# Editing a helical minibinder against a Bacteroidia polyketide cyclase

The starting design is a 64-residue minibinder, two helices joined by a short loop, lying against a largely hydrophobic site on a polyketide cyclase from Bacteroidia.

Target sequence: MTEFVSELKVIQHSDSDIFRVLSDLRNLELVKGMIPEDKIKDFNFDKDTVSFTVDAIGKVTFEVIDRQPNRQVRFKSLRLPFDIIMELNLNSIAEKETELSMLVQTNLNPFMRGMVEKPMKEAVNRISDALTNLPYDKI

Starting design: MRRRRRISRRARRRAIRDLRMAILILRILRAMLRIFGESEEEIEEEEELEEELEEELEEAEEEE

The first helix makes most of the interface. Its Met21, Leu24 and Ile25 gather around target Phe82, while its Met32 and Phe36 reach target Ile127. The loop passes target Arg126, and the second helix runs back alongside target Glu122, Pro119 and Met115.

All structures and binding outcomes here are computed predictions, not experimental measurements. Each round edits binder residues in the template, the best design so far.

## Round 1: isoleucine in place of both Arg17 and Arg34

In the first helix, Arg17 has no steady target contact, while Arg34 lies against target Lys39 and Ile40. Predicted affinity holds about level, and the template stays.

Ile17 also finds no partner. Ile34 keeps the arginine's neighbours and adds target Pro36, but binder Arg27 loses its hydrogen bond to the backbone of target Asp55. Gains and losses may cancel.

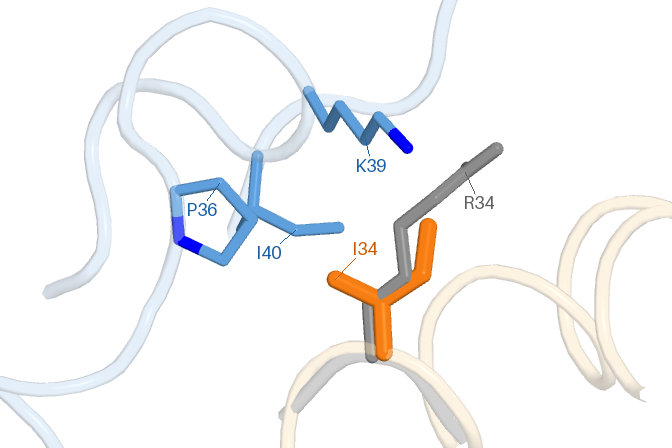
Isoleucine (new, orange) in place of Arg34 (old, gray), with target Pro36, Lys39 and Ile40 in blue. In every panel, a dashed line is a polar contact in that particular model; the description keeps to bonds found in a majority of the models.

## Round 2: proline in place of Glu38, phenylalanine in place of Leu53

The loop's Glu38 rests against target Arg126, and Leu53 in the second helix meets target Met115. The variant ranks lower and is dropped.

Both new residues keep the same partners, so the contacts do not explain the decline. Proline may restrict the loop, or the aromatic ring may fit less comfortably than leucine.

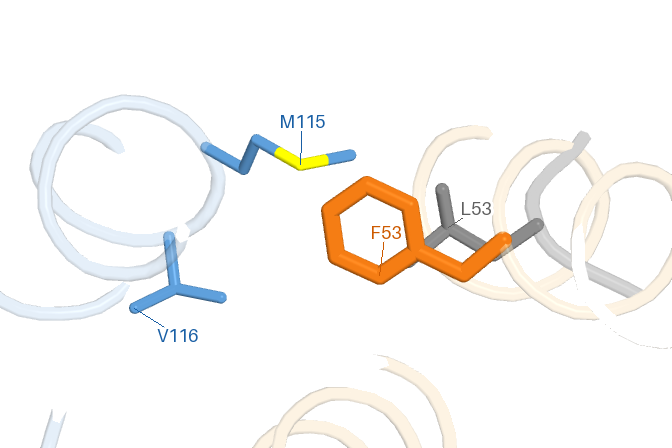
Phenylalanine in place of Leu53, with target Met115 and Val116.

## Round 3: phenylalanine in place of Leu33, lysine in place of Glu40

Leu33, late in the first helix, touches target Ala123 and Arg126. Glu40, early in the second, forms a salt bridge with target Lys39. With these edits, predicted affinity falls.

Phe33 adds contact with target Glu122, but Lys40 has no steady partner. Losing the salt bridge is a plausible cause, though the bulkier ring could share the blame.

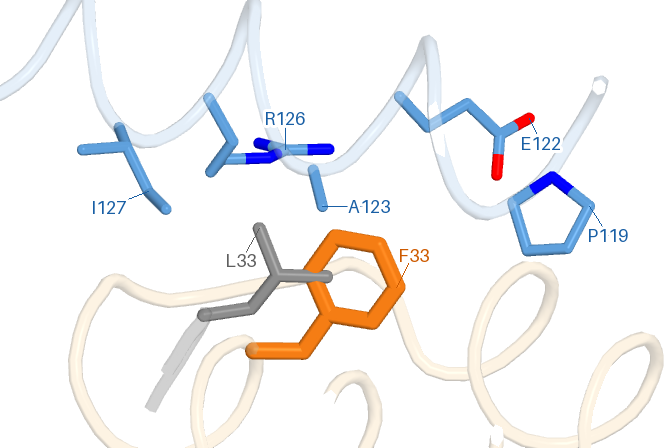
Phenylalanine in place of Leu33, with target Glu122, Ala123 and Arg126.

## Round 4: proline in place of Phe36, threonine in place of Glu38

Phe36 sits at the end of the first helix against target Ile127, Ala130 and Leu131, and Glu38 leans on target Arg126. This pair ranks lower than the template.

Pro36 reaches only target Ala130, and Thr38 just grazes Arg126. Reduced hydrophobic coverage probably matters, and proline, lacking a backbone amide hydrogen, may also disturb the helix.

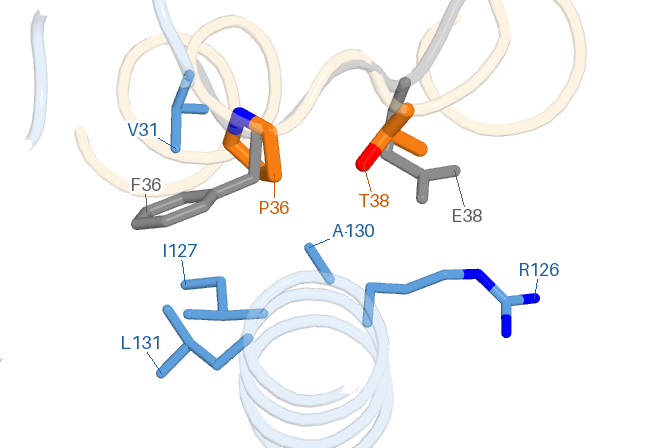
Proline in place of Phe36 and threonine in place of Glu38, with target Arg126, Ile127, Ala130 and Leu131.

## Round 5: arginine in place of Phe36, methionine in place of Leu49

Phe36 covers the nonpolar patch around target Ile127, while Leu49 in the second helix touches target Pro119. Predicted affinity falls sharply.

The binder cannot be placed with confidence, leaving no contacts to interpret. A charge forced onto the hydrophobic patch seems a likelier cause than the conservative methionine, but the edits are not separated.

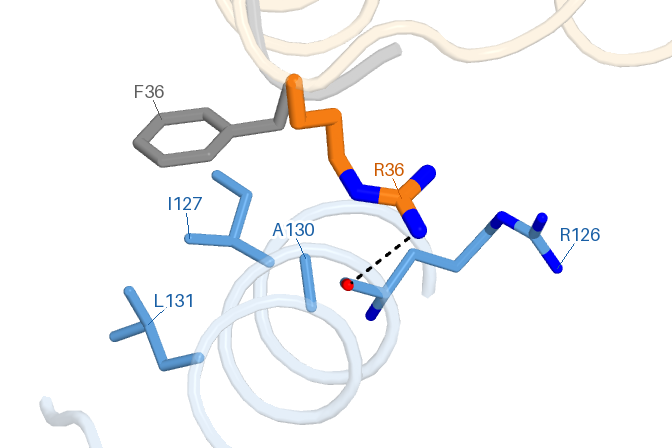
Arginine in place of Phe36, with target Ile127, Ala130 and Leu131.

## Round 6: tyrosine in place of Leu33, glutamine in place of Glu45

Leu33 contacts target Ala123 and Arg126, and the second helix's Glu45 sits near the like charge of target Glu122. The result is a lower rank.

Tyr33 keeps leucine's contacts and hydrogen-bonds to the backbone of target Pro119 and Ala123, while Gln45 removes the like-charge pairing. These apparent gains do not explain the outcome. As in round 3, position 33 may accommodate a ring poorly.

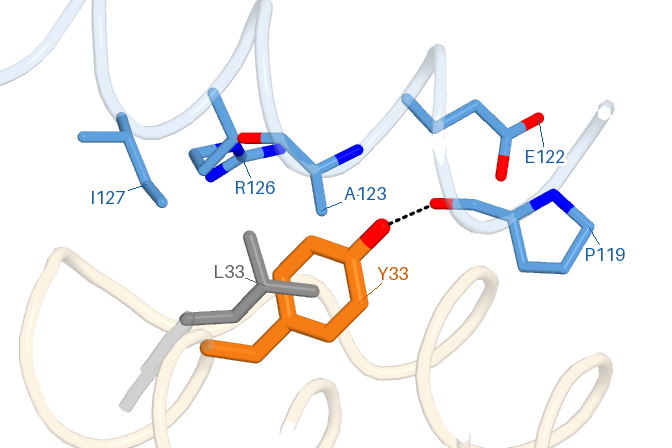
Tyrosine in place of Leu33, with target Pro119, Ala123 and Arg126.

## Round 7: phenylalanine in place of both Ile43 and Glu46

In the second helix, Ile43 only brushes target Arg126. Glu46 forms a salt bridge with that arginine but also lies near target Glu122. The ranking hardly moves, and neither edit is kept.

Phe43 makes no lasting contact, while Phe46 settles against target Pro119 and Glu122. New packing and less repulsion may offset the lost bridge.

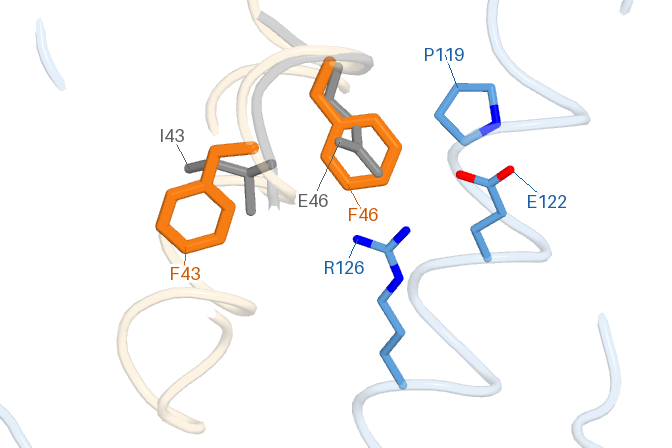
Phenylalanine in place of Glu46 and Ile43, with target Pro119, Glu122 and Arg126.

## Round 8: isoleucine in place of Leu33, leucine in place of Ile35

Leu33 faces target Ala123 and Arg126. The binder's Ile35 nestles among the target's own Ile35, Ile40, Phe43 and Phe52. The design ranks far lower.

No reliable binding arrangement emerges. Leucine and isoleucine are isomers, so the result suggests that side-chain branching matters at one or both positions.

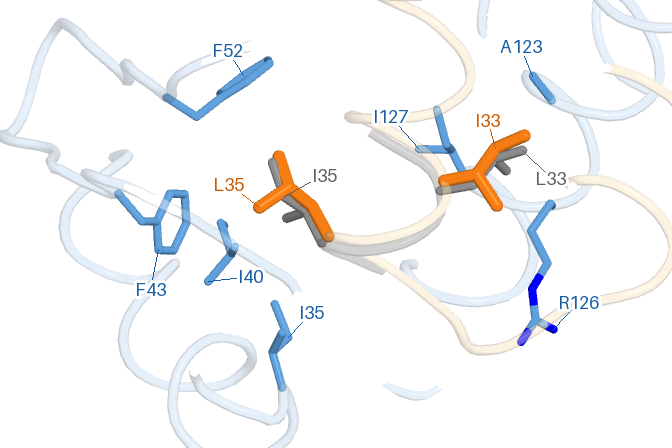
Leucine in place of binder Ile35 and isoleucine in place of Leu33, with target Ile40, Phe43, Phe52 and Ala123.

## Round 9: isoleucine in place of Arg34, valine in place of Glu42

Arg34 lies along target Lys39 and Ile40, and Glu42 in the second helix hydrogen-bonds through its backbone to target Arg126. Predicted affinity rises, and this design becomes the template.

Ile34 again adds target Pro36, and Val42 presses against Arg126. Binder Glu45 and Glu46 no longer sit close to target Glu122. Since Ile34 brings no net gain in round 1, valine's packing and the eased repulsion are plausible contributors, although neither edit is tested alone.

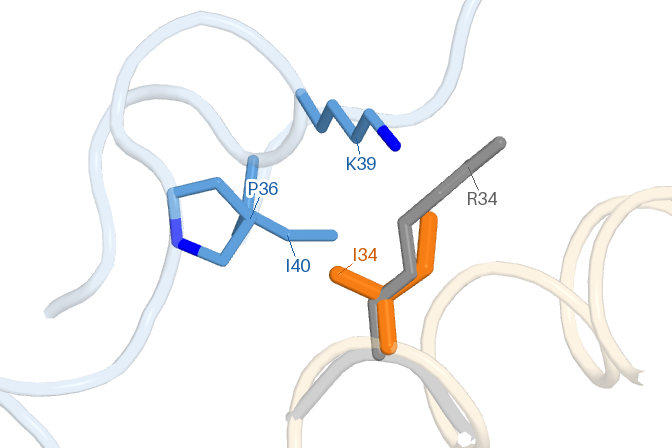
Isoleucine in place of Arg34, with target Pro36, Lys39 and Ile40.

## Round 10: tryptophan in place of Arg27, valine in place of Phe36

Arg27, in the first helix, now only skims target Val54 through Ile57. Phe36 still covers target Ile127, Ala130 and Leu131. The variant ranks about level, so the template stands.

Trp27 lies against target Ala56 and Ile57, while the shorter Val36 loses Leu131. Either a smaller hydrophobic residue suffices at 36 or the tryptophan compensates.

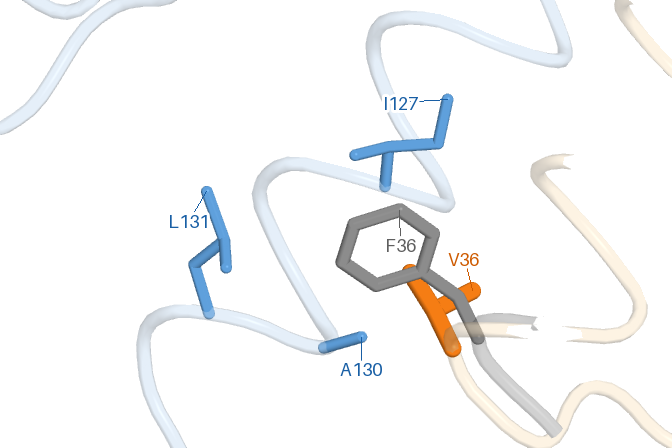
Valine in place of Phe36, with target Ile127, Ala130 and Leu131.

## Round 11: asparagine in place of Arg27, tyrosine in place of Phe36

The old residues are again Arg27, loosely beside the target's Asp55 loop, and Phe36, on the patch around target Ile127. A large fall in predicted affinity follows.

Asn27 touches target Ile57 and Tyr36 retains all of phenylalanine's partners, so the contacts offer no explanation. Burying a hydroxyl among nonpolar residues could be costly, as could asparagine's low helix propensity.

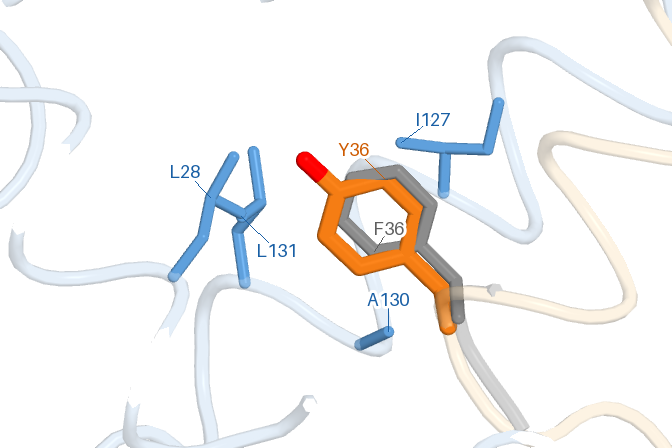
Tyrosine in place of Phe36, with target Leu28, Ile127, Ala130 and Leu131.

## Round 12: serine in place of Ala22, isoleucine in place of Glu38

Ala22 in the first helix touches target Met115. Glu38 rests on target Arg126 and, in this template, forms a salt bridge with it. The design ranks higher, and both edits carry forward.

Ser22 and Ile38 keep those neighbours, but the bridge disappears and binder Glu45 again approaches target Glu122. The contacts leave the gain unexplained. Isoleucine may suit the aliphatic stem of Arg126, though serine could equally contribute.

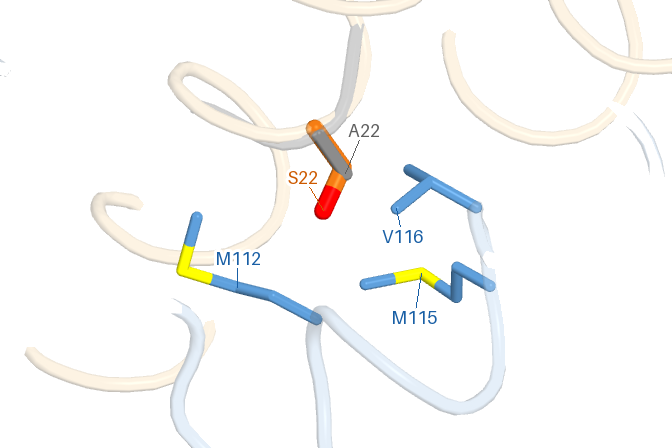
Serine in place of Ala22, with target Met112, Met115 and Val116.

## Round 13: glutamine in place of Arg14, alanine in place of Leu24

In the first helix, Arg14 has no stable partner, while Leu24 meets target Ile57, Pro81 and Phe82. Predicted affinity is essentially unchanged, and the edits are set aside.

Gln14 scarcely reaches target Asn109. Ala24 loses Pro81, but binder Ile28 picks up target Val60 and Phe82, perhaps making up for the smaller side chain.

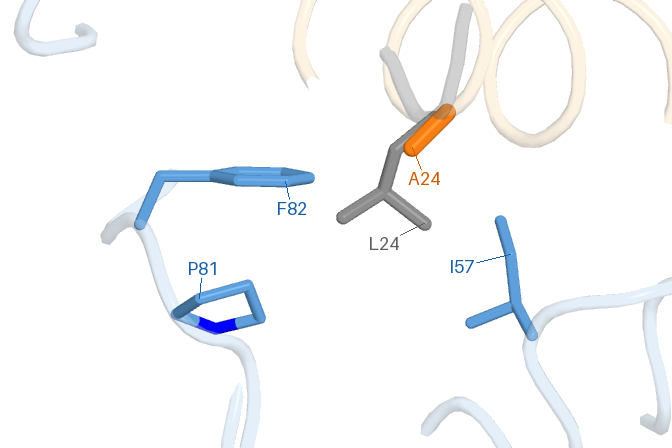
Alanine in place of Leu24, with target Ile57, Pro81 and Phe82.

## Round 14: asparagine in place of Asp18, alanine in place of Leu24

The first helix's Asp18 hydrogen-bonds to target Asn109 and touches target Phe111 and Met112. Leu24 sits by target Ile57, Pro81 and Phe82. The design roughly ties with the template, which stays.

Asn18 keeps the hydrogen bond but loses Met112, and Ala24 behaves as before. The bond apparently needs no negative charge.

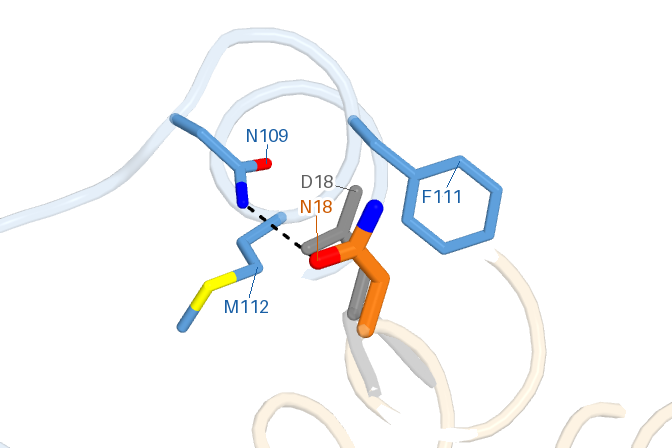
Asparagine in place of Asp18, with target Asn109, Phe111 and Met112.

## Round 15: glutamine in place of Arg14, asparagine in place of Asp18

Arg14 lacks a steady contact, and Asp18 bonds to target Asn109. Predicted affinity stays about where it is, and neither edit is adopted.

Gln14 makes no consistent contact and Asn18 preserves the bond, suggesting that this edge of the interface tolerates neutral polar residues.

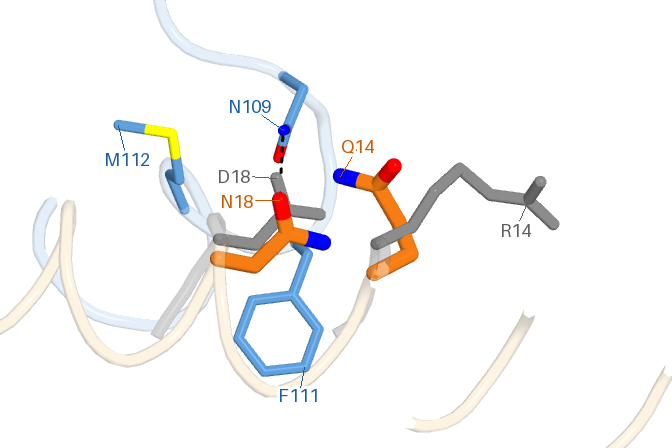
Asparagine in place of Asp18 and glutamine in place of Arg14, with target Asn109, Phe111 and Met112.

## Round 16: asparagine in place of Asp18, leucine in place of Met32

Asp18 pairs with target Asn109, while Met32, further along the same helix, reaches target Met86 and Ile127. The rank is much the same, leaving the template in place.

Asn18 again holds its bond. Leu32 trades methionine's partners for target Phe52, so one hydrophobic contact may be standing in for others.

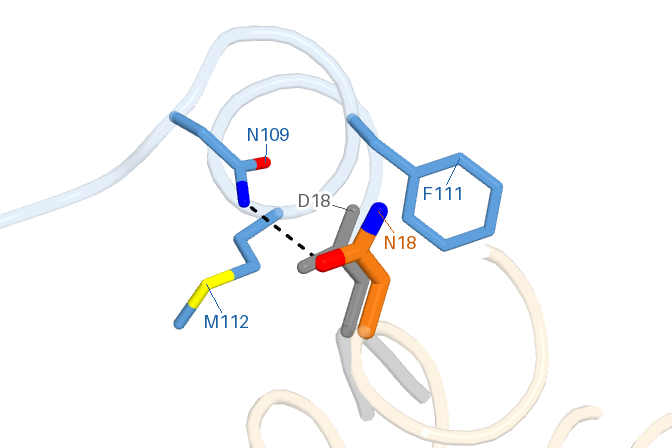
Asparagine in place of Asp18, shown with target Asn109, Phe111 and Met112.

## The final design: Ser22, Ile34, Ile38 and Val42

The best design overall comes from round 12. It carries serine in place of Ala22, isoleucine in place of Arg34 and Glu38, and valine in place of Glu42. It ranks far higher than the start, with a confidently predicted interface.

Final sequence: MRRRRRISRRARRRAIRDLRMSILILRILRAMLIIFGISEEVIEEEEELEEELEEELEEAEEEE

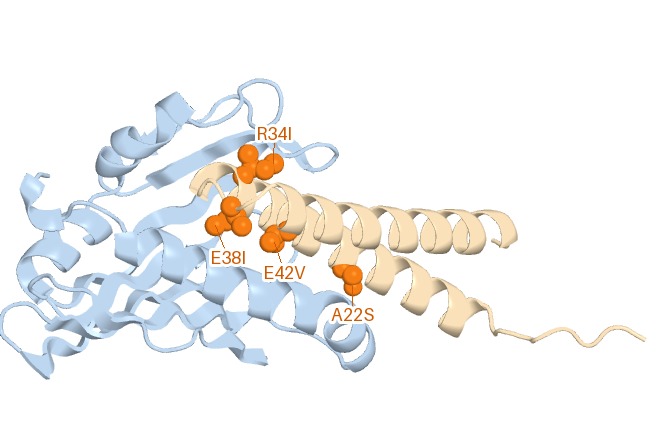
The final complex, with the target pale blue, the binder pale orange and the side chains that differ from the start as orange spheres.

## What this target wants from a binder

The predictions favor a hydrophobic helix spanning the site from target Phe82 to Phe52 and Ile127, with binder Met21, Ile25, Ile28 and Leu29 supplying contacts that no edit tests. The most sensitive positions appear to be 33, 35 and 36, best left as leucine, isoleucine and phenylalanine, though paired edits make individual verdicts tentative.

Around that core, the favored design puts branched nonpolar residues at 34, beside target Pro36, and at 38 and 42, against target Arg126. It keeps binder Glu40 paired with target Lys39. Position 18 can bond to target Asn109 as aspartate or asparagine, while 22 accepts serine, 24 alanine and 32 leucine.

The predictions argue against aromatic rings at 33, swapping the branching at 33 and 35 together, proline in the loop, a positive charge at 40, and proline, arginine or tyrosine at 36.